Interviewer: How does a binder grip a surface of strands and loops where greasy side chains lie among charged ones? Our target is gamma-glutamyl-gamma-aminobutyrate hydrolase from an Acidobacteriota bacterium.

Its sequence is: MKRPLIALPMRFSTETDNFYLRRHYAEALYQAGATPIYVPLIPESIYIEDLISRCDGVVLTGSHSDVDPARYGREPHPQLGPVIWARDEVDMLLLKAAEERQLPVLATCFGMQSLTVYRGGTLLQDIPSQVQSPIKHQQGAPSEPPSHSIRIKPDSILAQLAGGIRAQVNSHHHQAVDSVGQGLEPMAWAPDGVIEAVVNTKSEQLIMAVQWHPELSFDSDPFSRDLFAWFVARVEQRRS

The starting nanobody is: EVQLVESGGGLVQAGGSLRLSCVASGITIKNRVMAWYRQPPGNERDWVATIAGGRTQYADSVKGRFTVSRDNAKNTLYLQMNSLEPEDTATYYCWDFEYNIWGQGTLVTVSS

Predicted starting complex, target first:
Amino acid sequence: MKRPLIALPMRFSTETDNFYLRRHYAEALYQAGATPIYVPLIPESIYIEDLISRCDGVVLTGSHSDVDPARYGREPHPQLGPVIWARDEVDMLLLKAAEERQLPVLATCFGMQSLTVYRGGTLLQDIPSQVQSPIKHQQGAPSEPPSHSIRIKPDSILAQLAGGIRAQVNSHHHQAVDSVGQGLEPMAWAPDGVIEAVVNTKSEQLIMAVQWHPELSFDSDPFSRDLFAWFVARVEQRRS
Amino acid sequence: EVQLVESGGGLVQAGGSLRLSCVASGITIKNRVMAWYRQPPGNERDWVATIAGGRTQYADSVKGRFTVSRDNAKNTLYLQMNSLEPEDTATYYCWDFEYNIWGQGTLVTVSS
Repeated sequence: MKRPLIALPMRFSTETDNFYLRRHYAEALYQAGATPIYVPLIPESIYIEDLISRCDGVVLTGSHSDVDPARYGREPHPQLGPVIWARDEVDMLLLKAAEERQLPVLATCFGMQSLTVYRGGTLLQDIPSQVQSPIKHQQGAPSEPPSHSIRIKPDSILAQLAGGIRAQVNSHHHQAVDSVGQGLEPMAWAPDGVIEAVVNTKSEQLIMAVQWHPELSFDSDPFSRDLFAWFVARVEQRRS
Repeated sequence: EVQLVESGGGLVQAGGSLRLSCVASGITIKNRVMAWYRQPPGNERDWVATIAGGRTQYADSVKGRFTVSRDNAKNTLYLQMNSLEPEDTATYYCWDFEYNIWGQGTLVTVSS
């Protein structure tokens, strides 16, 4: 049986004029038993629908950019980072196409934030200025090791993968979910109340989103490996 | 032993308001992750609202109409429900994350 084909949106560098993605997502998905395929940021519904019609699942990757606050009805906060319109649009089109086909989705970091906005939720644009008594969510170097704890809803799939209701995760984001949007339920929290995971409850479509970067710690962290393995197994189960 | 006891349910006309209470014993609710869920007749239990780390989150269907809060002095979690609709008819349950425990529920019936 051929390995499941899983689509991953790329990043865009205004400095080099390149679409790109670091090796970690592709390596993690390959080791979990999938065929990863990079999606260039062509924001055309015809292109995205054609591509997704051939795929078995989607992983919404991280990005250095921030979701355009206009997409959730807010004025830009002074600490808003760069906005890459093509990435925002491609994420919306990927989510729409995946929803129409009921494809499994795993979202990480920026991908969790774009999922939230797709579902009509909102974002805190800057954790240090908008969260009361925040912890550090932008850990810096080294990027792989965990930097803060999370609490995970008991009896959830995420708690089973973590081996308990507490875990340590890496953190490379300055924005966070504010309002979760339609059909999403929070599953994990940082000590400052920042939402660290959501799942879909709107339909039978499998969607799990996490605010950290499990791809960065794939080599060293069983929780990260189990998350990718679980996702690929669910993609396999759906197509069989 | 740890217990959560919901109260404040009842029959209310569409457009009305109710305030549900969840009194905790055996735990101190301050700073805990706690939530409200509801179970409409013949359906599964749906998430309504969560309070965690001083932050509140709401299901889209209740956002703007419901408010979760807690009174640490009374060791009580509240759900203020405004602009009630017949679709809000359900048994409402209080939930505590740490102990993964539920109350027995309080029935809310919204008549048209």

Designer: It has to cover nonpolar surface while finding partners for polar groups that lose their water. Every structure and outcome here is a model's prediction, not a measurement. Numbering is sequential along each chain, without an antibody scheme.

Interviewer: Each candidate faces the running best, initially the starting design. Does G54Q, in the binder's CDR2 loop, strengthen binding?

Designer: No, predicted binding stays about the same. Gly54 has no steady contact, and glutamine only grazes the target's Gln132. Binder Arg55 gains a hydrogen bond to the backbone of target Val177, without evident benefit. Glycine stays.

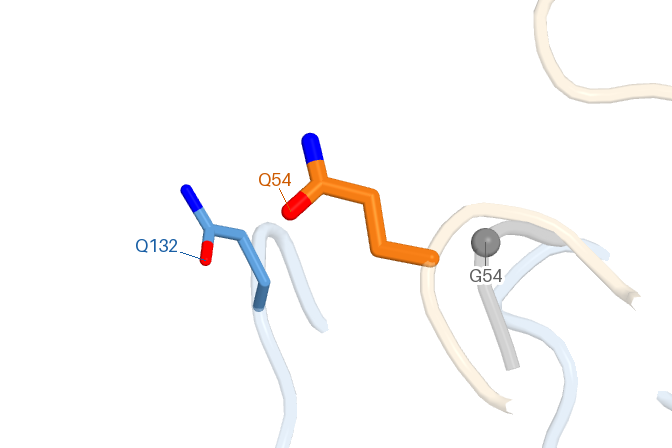
G54Q near target Gln132, with the old side chain gray, the new one orange and target residues blue. Dashes in these pictures mark polar contacts in a single prediction; the text goes by what most predictions agree on, which may be fewer bonds.

Interviewer: Does G53L, next door, strengthen or weaken the complex?

Designer: Neither, in the model. Leucine rests against the target's Asp192 and Gly193, which glycine only brushes, and binder Arg55 and Gln57 add hydrogen bonds to the target's backbone. Covering a polar loop with a greasy group may cost what it earns. The change is dropped.

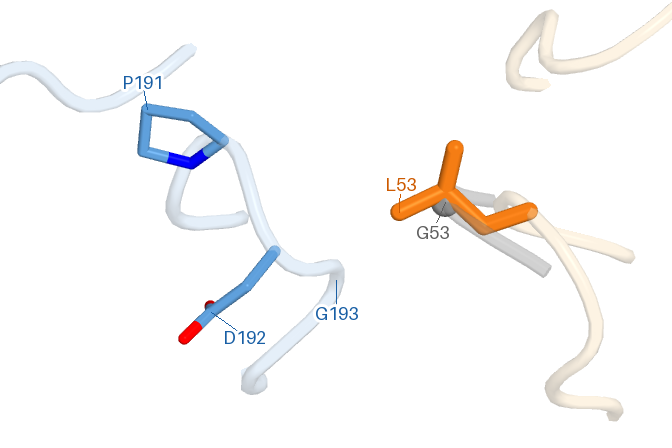
G53L beside target Pro191, Asp192 and Gly193.

Interviewer: What happens to binding with A52S?

Designer: It is predicted to go down. Ala52, in CDR2, sits against the target's Trp189, whereas serine only skims that ring and target Gly193. A hydroxyl probably suits the aromatic surface less well than a plain methyl, so alanine remains.

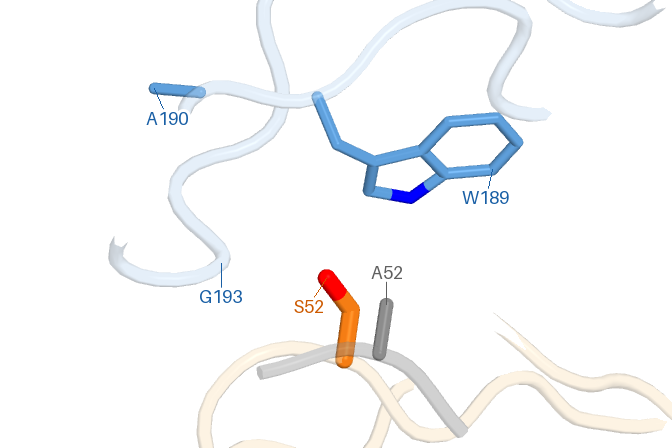
A52S with target Trp189, Ala190 and Gly193.

Interviewer: Does the Y58H candidate hold the target more tightly?

Designer: Seemingly yes, by a large predicted margin. Both tyrosine and histidine at this CDR2 position make only glancing contact with the target's Val180, so the contacts don't explain the gain. This becomes the running best.

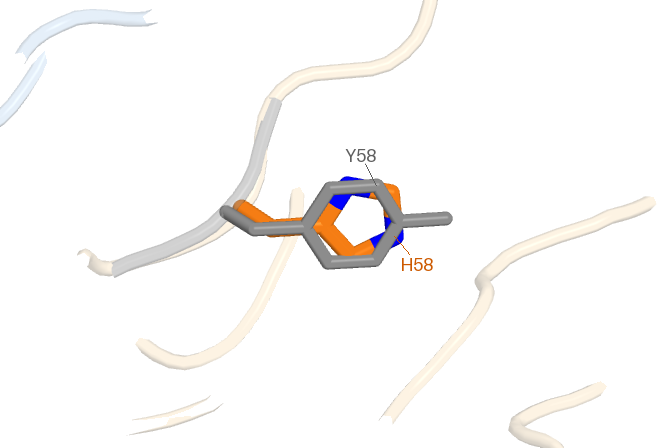
Y58H, with no target residue close enough to be drawn.

Interviewer: Does adding R55K strengthen binding?

Designer: No, predicted binding gets much weaker. Arg55 in CDR2 forms a salt bridge with the target's Asp178 and lies against its Leu124 and Gly193. Lysine keeps the bridge but loses the packing, suggesting that arginine's broad, flat tip matters beyond its charge. Arginine stays.

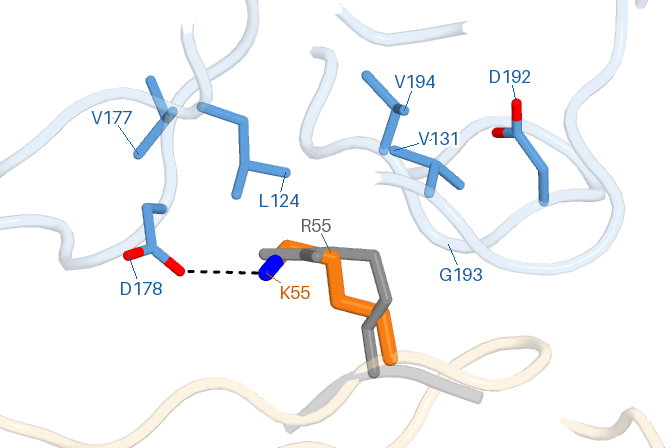
R55K among target residues including Leu124, Asp178 and Gly193.

Interviewer: Does T50V strengthen or weaken the complex?

Designer: It weakens the modelled complex. Both side chains at this CDR2 position meet the target's Trp189, and binder Gln57 even gains a hydrogen bond to the backbone of target Asp178. Valine replaces a hydroxyl with a methyl, but the contacts don't show why that hurts. Threonine is retained.

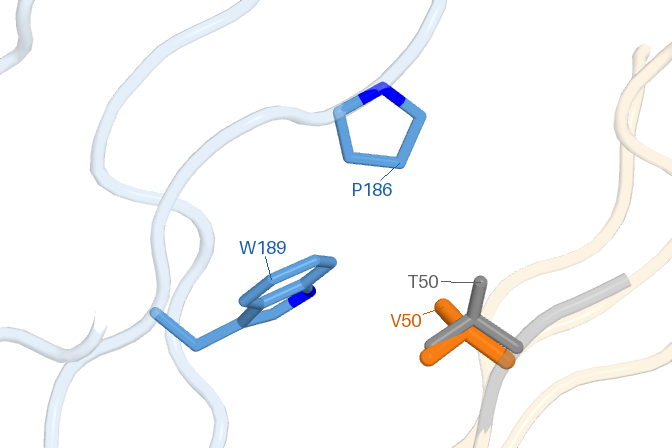
T50V near target Pro186 and Trp189.

Interviewer: What happens to binding with Q57Y?

Designer: It goes up sharply in the prediction. Like glutamine, tyrosine leans on the target's Ile195, but it also hydrogen bonds to the backbone of target Gly193, a residue that binder Arg55 stops resting against. The rigid ring plausibly covers nonpolar surface while positioning its hydroxyl. Q57Y joins Y58H in the running best.

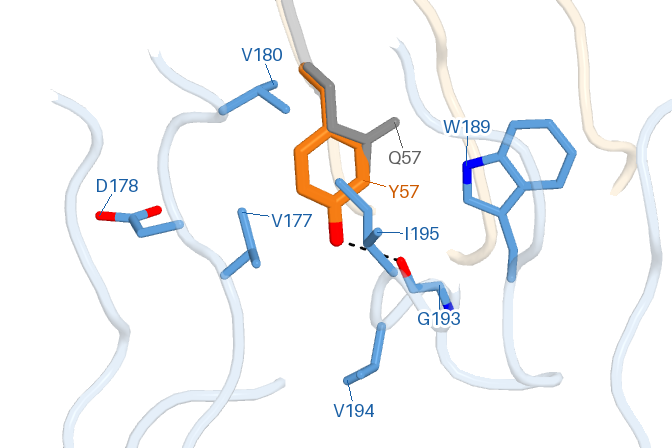
Q57Y among target residues including Asp178, Gly193 and Ile195.

Interviewer: On this new background, does G54Q give a tighter hold?

Designer: Seemingly not; the predicted grip stays similar. Glutamine now settles against the target's Gln132, where glycine has no lasting contact, and binder Arg55 regains target Gly193. Perhaps restraining a flexible side chain offsets the added contact. The change is not kept.

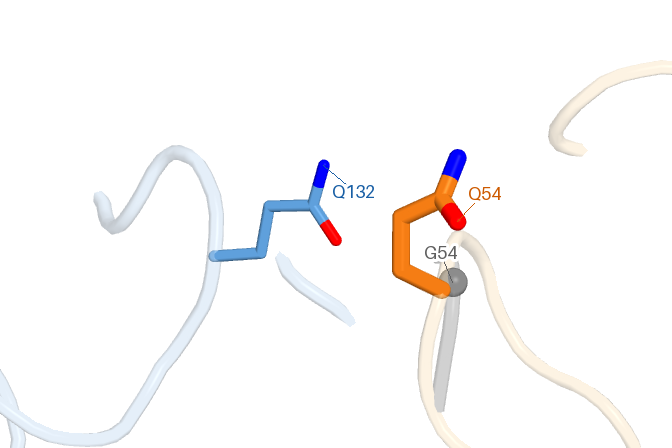
G54Q beside target Gln132.

Interviewer: Does G53A strengthen binding?

Designer: No, computed binding is about the same. Glycine brushes the target's Gly193, while alanine rests on its Asp192. As with leucine, more contact with this loop seems to buy little, and the running best stands.

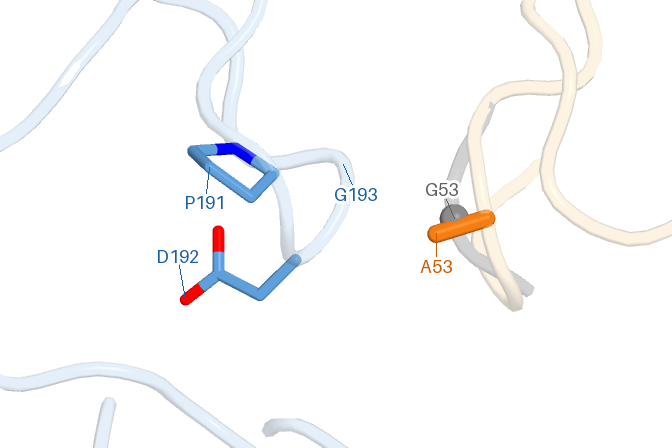
G53A next to target Pro191, Asp192 and Gly193.

Interviewer: Does Y57H strengthen or weaken the complex?

Designer: It is predicted to weaken it. Histidine keeps the contact with target Ile195 but loses the hydrogen bond to target Gly193, while binder Arg55 trades the target's Leu124 for Gly193. A ring alone appears insufficient, probably because histidine lacks the reach of tyrosine's hydroxyl. Tyr57 stays.

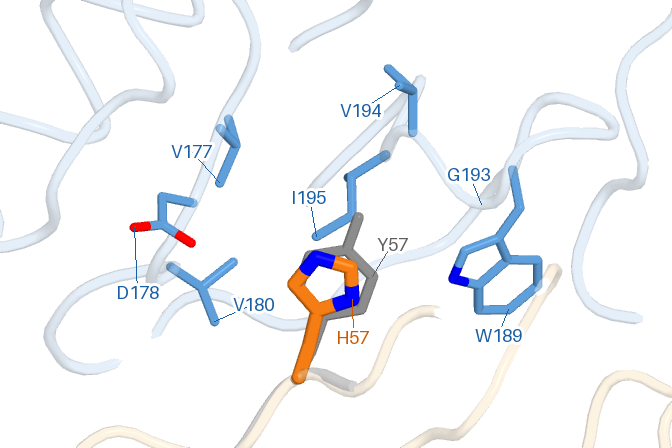
Y57H among target residues including Gly193 and Ile195.

Interviewer: What happens to binding with E98L, in CDR3?

Designer: It falls steeply in the model. Glu98 forms a salt bridge with the target's Arg166, whereas leucine merely grazes that arginine and neighboring Ile165. Losing the charge pair is the likely cause, and a new contact between binder Tyr57 and target Val180 doesn't compensate. Glutamate remains.

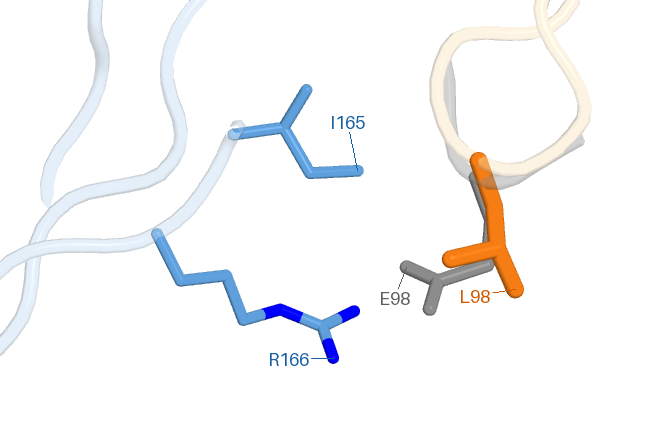
E98L near target Ile165 and Arg166.

Interviewer: Does the N100Y candidate hold on more tightly?

Designer: Seemingly not; its predicted grip loosens greatly. Both residues at this CDR3 position lie against the target's Pro154, but tyrosine loses asparagine's hydrogen bond to target Asp155. Binder Trp47 also loses target Val180, and binder Phe97 exchanges the target's Ile165 for Trp189, so the bulk may unsettle the wider fit. Asparagine stays.

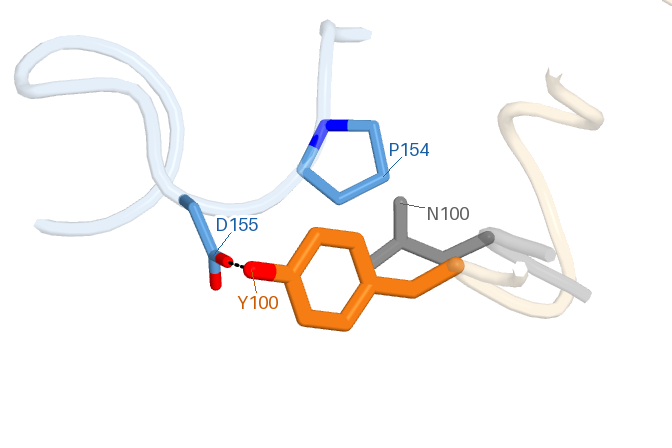
N100Y beside target Pro154 and Asp155.

Interviewer: Does N100R strengthen binding?

Designer: No, it is expected to get weaker. Arginine keeps target Pro154 and turns the hydrogen bond with Asp155 into a salt bridge. However, binder Phe97 comes away from the target's Arg151, Ile152 and Ile165 while gaining Trp189. A compact polar side chain seems to fit position 100 better than either large one, and Asn100 is kept.

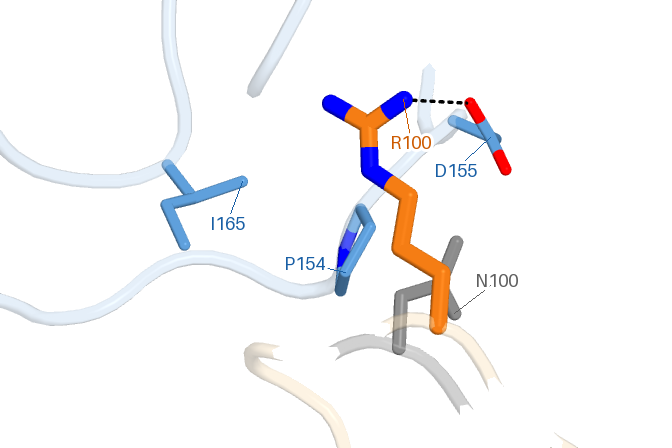
N100R with target Pro154, Asp155 and Ile165.

Interviewer: Does F97L strengthen or weaken the complex?

Designer: It strengthens the predicted complex. In the running best, CDR3's Phe97 touches the target's Arg151, Ile152, Lys153, Pro154 and Ile165. Leucine meets just Arg151 and Trp189, but binder Glu98 gains a salt bridge with Arg151. The smaller hydrophobic side chain may leave room for that pairing. The change is carried forward.

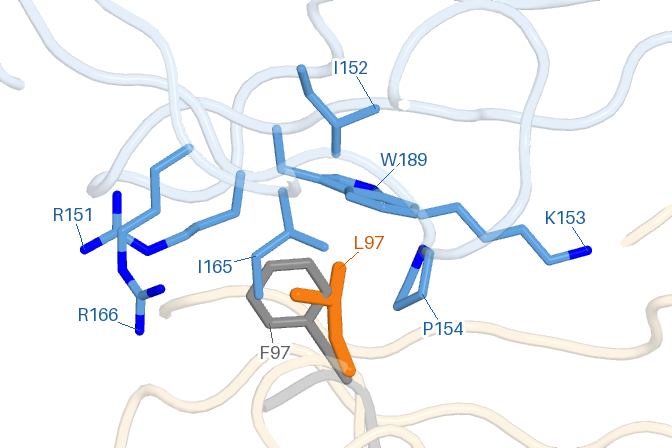
F97L among target residues including Arg151, Pro154, Ile165 and Trp189.

Interviewer: Which design comes out best overall?

Designer: The one carrying Q57Y/Y58H/F97L. It is predicted to bind far better than the start, and its interface is modelled with confidence.

Its sequence is: EVQLVESGGGLVQAGGSLRLSCVASGITIKNRVMAWYRQPPGNERDWVATIAGGRTYHADSVKGRFTVSRDNAKNTLYLQMNSLEPEDTATYYCWDLEYNIWGQGTLVTVSS

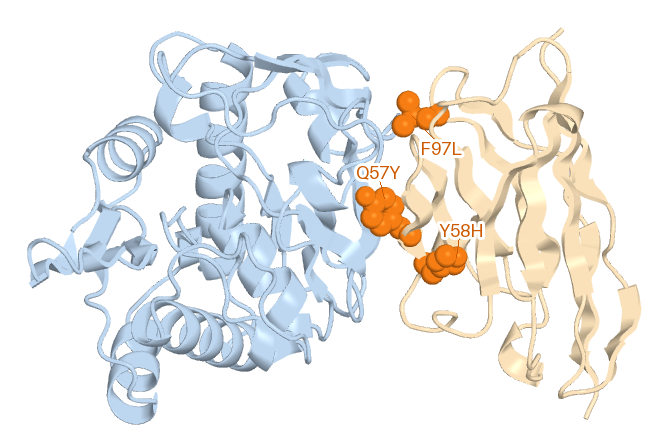
The whole final complex, with the target pale blue, the binder pale orange and the Q57Y/Y58H/F97L side chains as orange spheres.

Interviewer: So what does this target want from a binder?

Designer: The predictions favor modest side chains around the target's Trp189, supplied by binder Val33, Thr50, Ala52 and Leu97. They also favor polar partners of suitable shape: arginine at 55 for the target's Asp178 and Leu124, tyrosine at 57 for its Ile195 and Gly193 backbone, glutamate at 98 for its Arg151 and Arg166, and asparagine at 100 for its Asp155. Histidine is preferred to tyrosine at 58, for unclear reasons.

Binder Tyr37 hydrogen bonds to the target's Lys153 and Glu185, while binder Trp47 and Trp95 cover the areas around target Pro186 and Pro154, respectively. Like Val33, these are never varied, so their importance is untested.

The predictions argue against serine at 52, valine at 50, lysine at 55, histidine at 57, leucine at 98 and bulky residues at 100. The larger side chains tried at 53 and 54 add contact without improving predicted binding, so how a side chain fits appears to matter more than how much it touches.